Designing a minibinder against a thioredoxin domain-containing protein

The target is a thioredoxin domain-containing protein from Pseudomonadota.

Target sequence: MQFGSLHQTAPNLRVQNWIDANGTPLDTPLKLSDLGEGYKIIYNFQHWCPGCHSRGFPTLRILHNALKDKGFGFAVIQTVFEDEDVNTFDKLRVNQEEYGLKIPFGHDVRLEGEDYPTFMQDYRTAGTPWFTVIDPDGKVVFADFRLDAKRFIEALGAEDVKLETA

Starting binder sequence: MLEELIDFLDDIYYPIEKEFQFYFFEQYFEKGITIRNNPELKALYKAFKEIMNKLDKILKILKKLKEKEEQ

All structures and mutation effects here are inferred from computer predictions, not measured.

Predicted binding after the binder mutations F22L and Y28K is reduced. In the first helix, F22 rests against target F3, A126, W130 and F145, but the smaller leucine reaches only F3. Lysine at 28 gives up tyrosine's contacts with target D115 and Q121, although it bonds to the target backbone. Either mutation could be responsible, and the starting design remains the current lead.

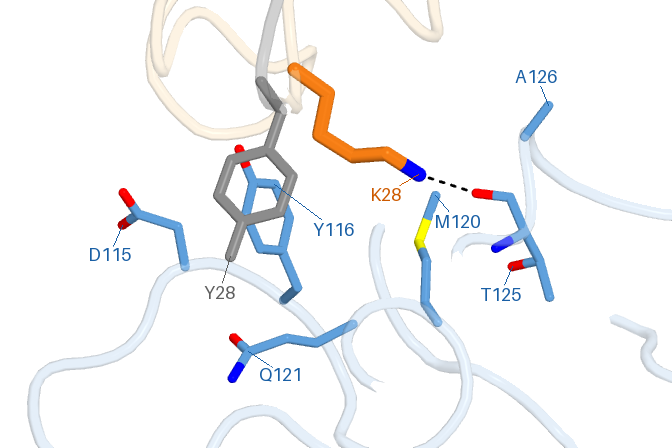
Y28K is shown with the old side chain gray, the new one orange and target residues, including D115, Y116 and Q121, blue. The close-ups each come from a single predicted structure, whose polar contacts are dashed; only those that persist from model to model count as bonds in the text.

With K18G and I35A together, affinity is expected to fall sharply. Helical K18 lies against target F145, and loop residue I35 against target F81, E82 and Y116. Both mutations remove nonpolar surface, and glycine also tends to destabilize helices. The design cannot be placed reliably on the target, so its contacts are unknown.

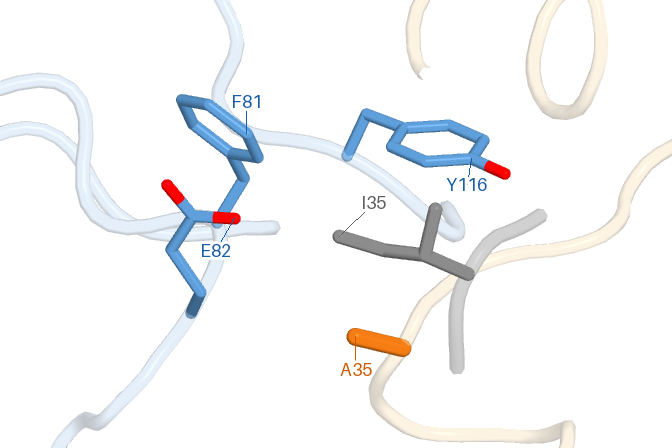
I35A is shown with target F81, E82 and Y116.

F25W appears to hurt predicted binding. F25, in the first helix, nestles among target F3, F81, Y116, M120, A126 and G127. Tryptophan keeps only F3 of these, turning to R124 and the T125 backbone, while binder Y28 loses target Q121. The larger ring is probably too bulky for this site.

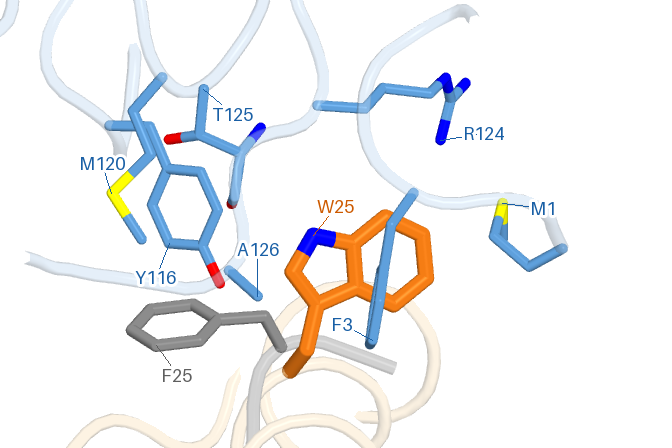
F25W is shown with target F3, Y116, M120, R124 and T125.

Y45K, in the binder's second helix, weakens modelled binding. Tyrosine lies against target F81 and E82, which lysine only grazes, and binder F22 also loses much of its packing. A broad ring seems to serve better here than a positive charge, despite the nearby glutamate.

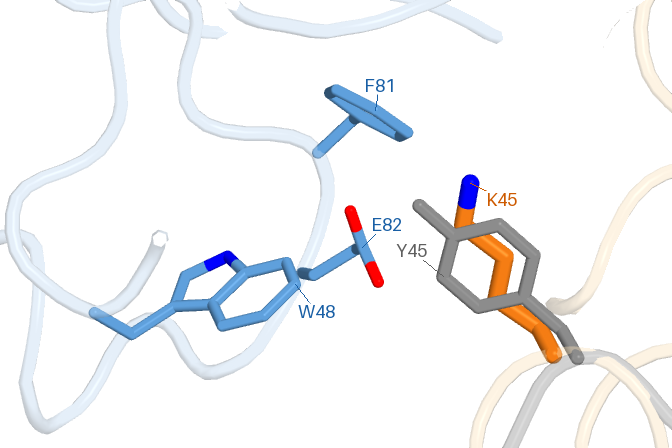
Y45K is shown with target W48, F81 and E82.

Given Y28S, predicted binding drops. Tyrosine spans target D115, Y116 and Q121 and hydrogen-bonds to Q121, whereas serine touches only Y116. Both carry a hydroxyl, so the ring's reach and surface are the likely missing ingredients.

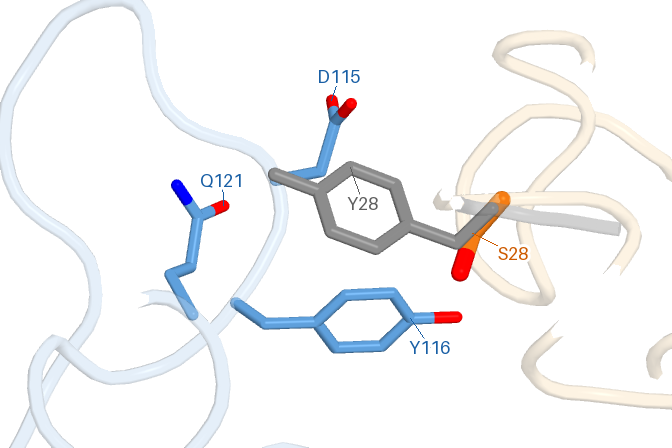
Y28S is shown with target D115, Y116 and Q121.

Computed binding after E17V and I35V is reduced. Valine at helix position 17 trades a salt bridge with target R55 for contact with F145. At 35, valine keeps the backbone hydrogen bond to target Y116 but loses isoleucine's packing on F81, E82 and Y116. Either loss could account for the result.

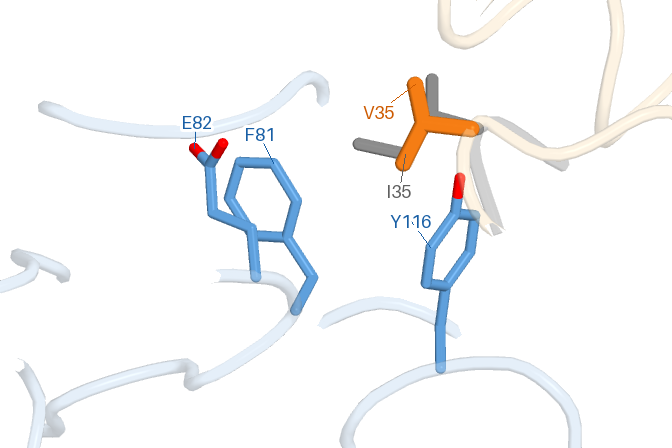
I35V is shown with target F81, E82 and Y116.

In the case of E26S, affinity is predicted to increase. The glutamate, in the first helix, leans on target M1, while serine merely brushes F3. These contacts do not explain the gain. This design becomes the current lead.

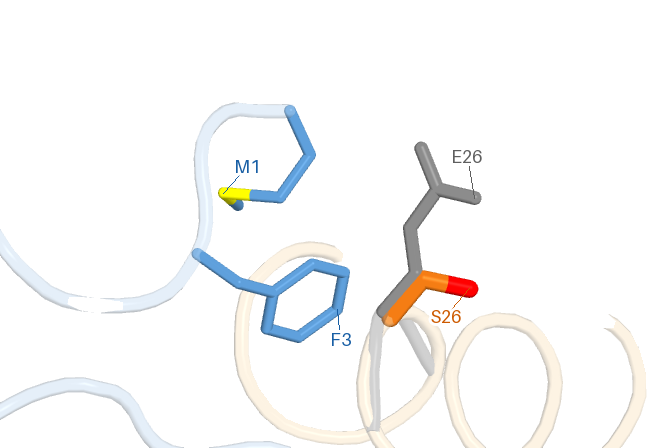
E26S is shown with target M1 and F3.

K18Q appears to help predicted binding. Glutamine lies against target F145 as lysine did, but carries no charge, which may suit a position near target R146. Elsewhere, binder Y45 gains a hydrogen bond to target E82 and binder D10 loses its salt bridge to R146, so the cause is uncertain. K18Q joins E26S in the current lead.

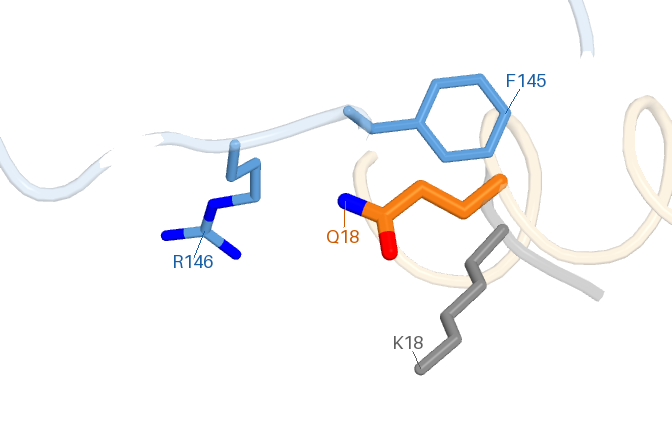
K18Q is shown with target F145 and R146.

Y13F, in the first helix, leaves modelled binding about as it is. Tyrosine hydrogen-bonds to the backbone of target G51 and rests on R55; phenylalanine simply rests on G51. The hydroxyl seems to contribute little, and the current lead is kept.

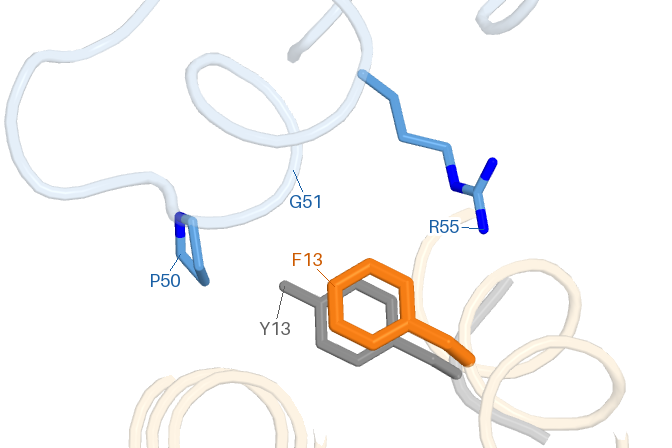
Y13F is shown with target P50, G51 and R55.

Given Q21G, predicted binding drops steeply. Q21, in the first helix, fits against target G127 and F145 and hydrogen-bonds to the T128 backbone. Glycine makes only glancing contact. Losing that anchor probably matters, and a more flexible helix may add to the cost.

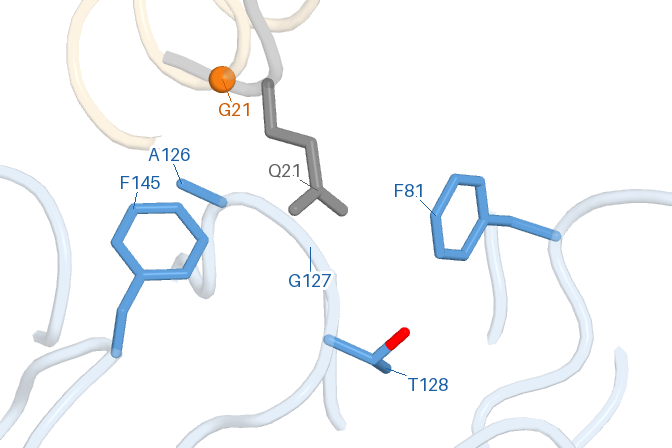
Q21G is shown with target A126, G127, T128 and F145.

Predicted binding after E17S is reduced. The salt bridge to target R55 disappears, and serine finds no lasting partner. Binder D10 pairs with R55 instead, apparently without making up the loss. Together with the design containing E17V, this suggests that an acidic side chain suits position 17.

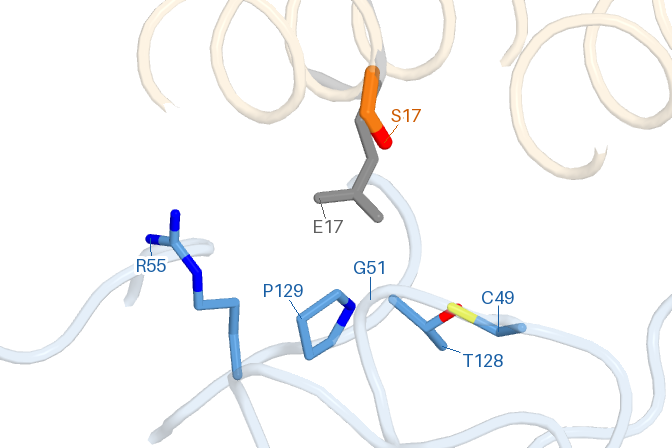
E17S is shown with target G51, R55 and T128.

With R36E, affinity is expected to decrease greatly. This loop arginine forms a salt bridge with target E84 and hydrogen-bonds to the backbones of F81 and D115, despite sitting close to the positive R110. Glutamate hardly touches the target, and neighboring binder I35 loses packing. The site apparently needs arginine's hydrogen-bond donors and positive charge more than it needs relief from R110.

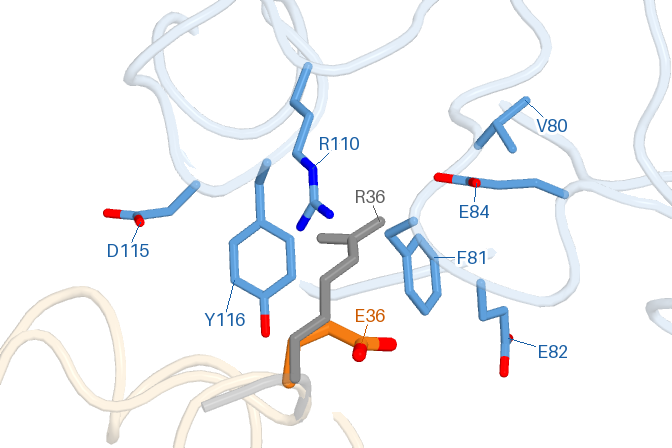
R36E is shown with target F81, E84, R110 and D115.

The pair Y14D and F25M appears to help predicted binding. Y14, in the first helix, rests on target R55 and R146, and aspartate forms salt bridges with both. Binder D10 now pairs with R55, while E17 switches to R146, so three acidic residues face the two arginines. Flexible methionine at 25 keeps target F3, Y116, M120 and A126 but gives up F81 and G127. Charge pairing is a plausible explanation, though neither mutation is tested alone. Both enter the current lead.

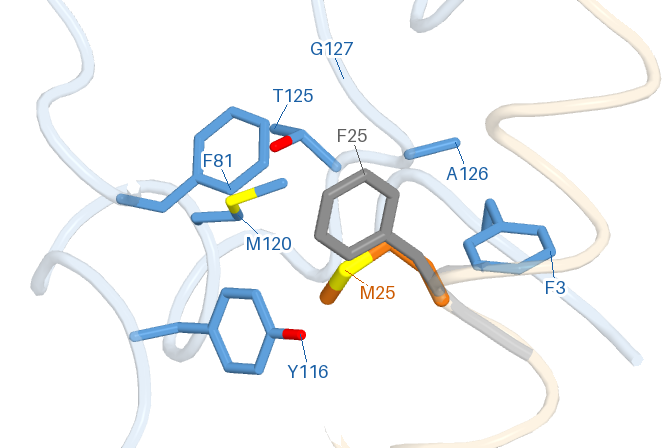
F25M is shown with target F3, F81, Y116, M120 and A126.

Y13F and F22M together leave computed binding about the same. Position 13 again loses its hydrogen bond to target G51, but still rests on G51 and R55. Methionine at 22 keeps target F3 and F145 while losing A126 and W130. It covers more of this nonpolar patch than leucine did, which may be why it is tolerated here. Neither mutation is adopted.

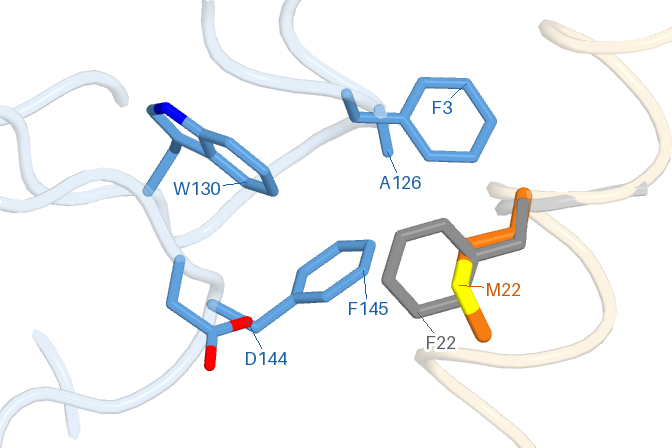
F22M is shown with target F3, A126, W130 and F145.

Given F29Y, predicted binding stays level. Both rings, late in the first helix, lie against target M1, F3 and R124. The added hydroxyl bonds to the target M120 backbone without evident benefit, perhaps because it must give up water to do so. The current lead keeps F29.

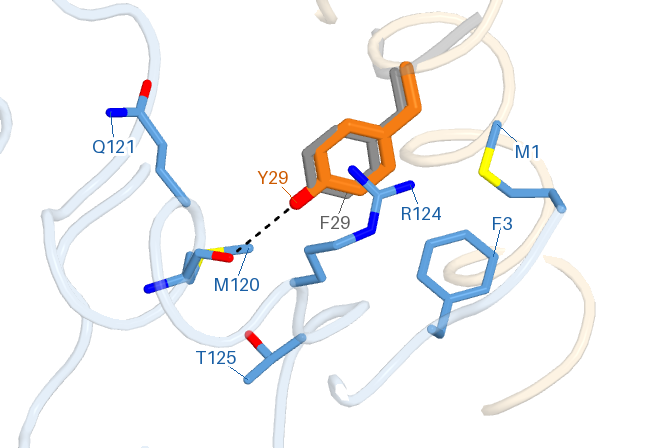
F29Y is shown with target M1, F3, M120 and R124.

Modelled binding after Q21D is greatly reduced. Aspartate touches target A126 and F145 but loses G127 and the hydrogen bond to the T128 backbone. It is shorter than glutamine, charged, and lacks an amide donor. Glycine lost the same bond, which points to glutamine's reach and hydrogen bonding as the important features.

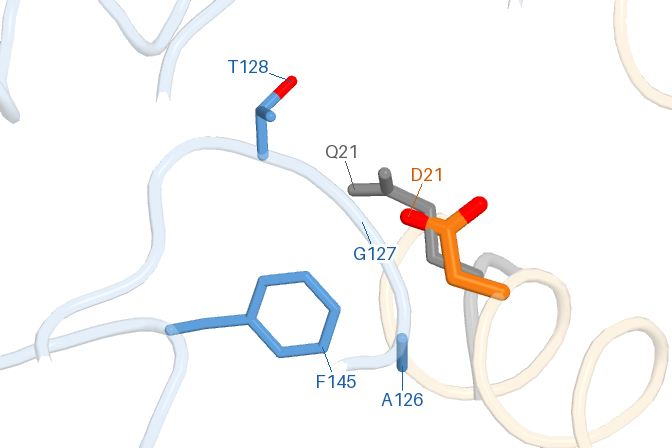
Q21D is shown with target A126, G127, T128 and F145.

With F48K, affinity is predicted to decrease. In the second helix, binder F48 only skims target W48, and lysine only skims target E82. Such faint contacts explain little. The effect may be indirect, since binder D10 and Y13 lose their bonds to target R55 and G51.

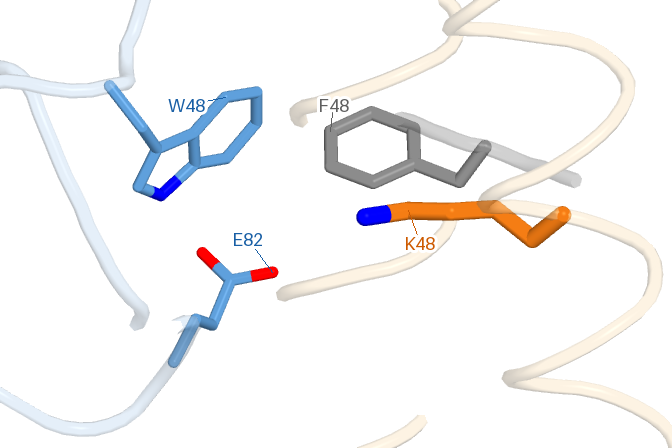
F48K is shown with target W48 and E82.

Y28E appears to hurt predicted binding severely. In the current lead, Y28 hydrogen-bonds to target D115 and Q121 and lies against D115 and Y116. The new design has no dependable bound structure. Like serine and lysine, glutamate lacks the ring, and repulsion from D115 may add a further penalty.

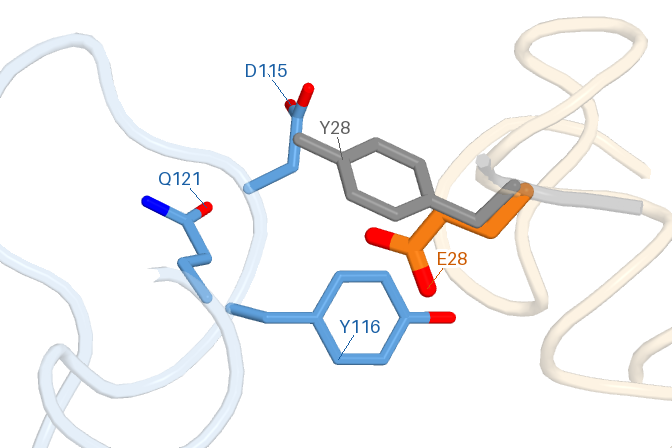
Y28E, laid onto the earlier design's pose, is shown with target D115, Y116 and Q121.

The best design overall carries Y14D, K18Q, F25M and E26S. It is predicted to bind far better than the starting design, and its interface is modelled with confidence.

Final binder sequence: MLEELIDFLDDIYDPIEQEFQFYFMSQYFEKGITIRNNPELKALYKAFKEIMNKLDKILKILKKLKEKEEQ

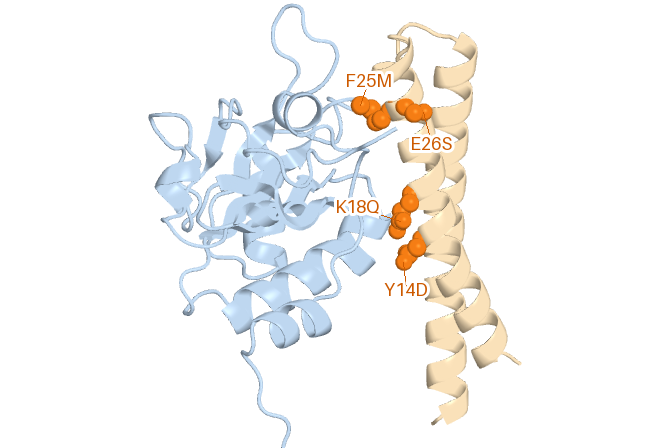
The final complex is shown with the target pale blue, the binder pale orange and the side chains that differ from the start as orange spheres.

The predictions favor a binder whose first helix matches several kinds of target surface. Acidic residues at binder positions 10, 14 and 17 face target R55 and R146. Glutamine at 21 reaches the target T128 backbone, and tyrosine at 28 spans target D115, Y116 and Q121. Nonpolar side chains at 22, 25 and 29 cover the region around target F3: phenylalanine or perhaps methionine at 22, either of these at 25, and phenylalanine or tyrosine at 29. Glutamine at 18 and serine at 26 are preferred to the original charged residues, while position 13 accepts tyrosine or phenylalanine.

Beyond that helix, the predictions favor keeping binder R36 and Y45 against the target region around F81 and E82, along with F48 and probably I35, whose replacements appear only in paired mutations. They argue against shortening Q21, removing the ring at 28 or the acid at 17, reversing the charge at 36, crowding position 25 with tryptophan, and placing lysine at 45 or 48.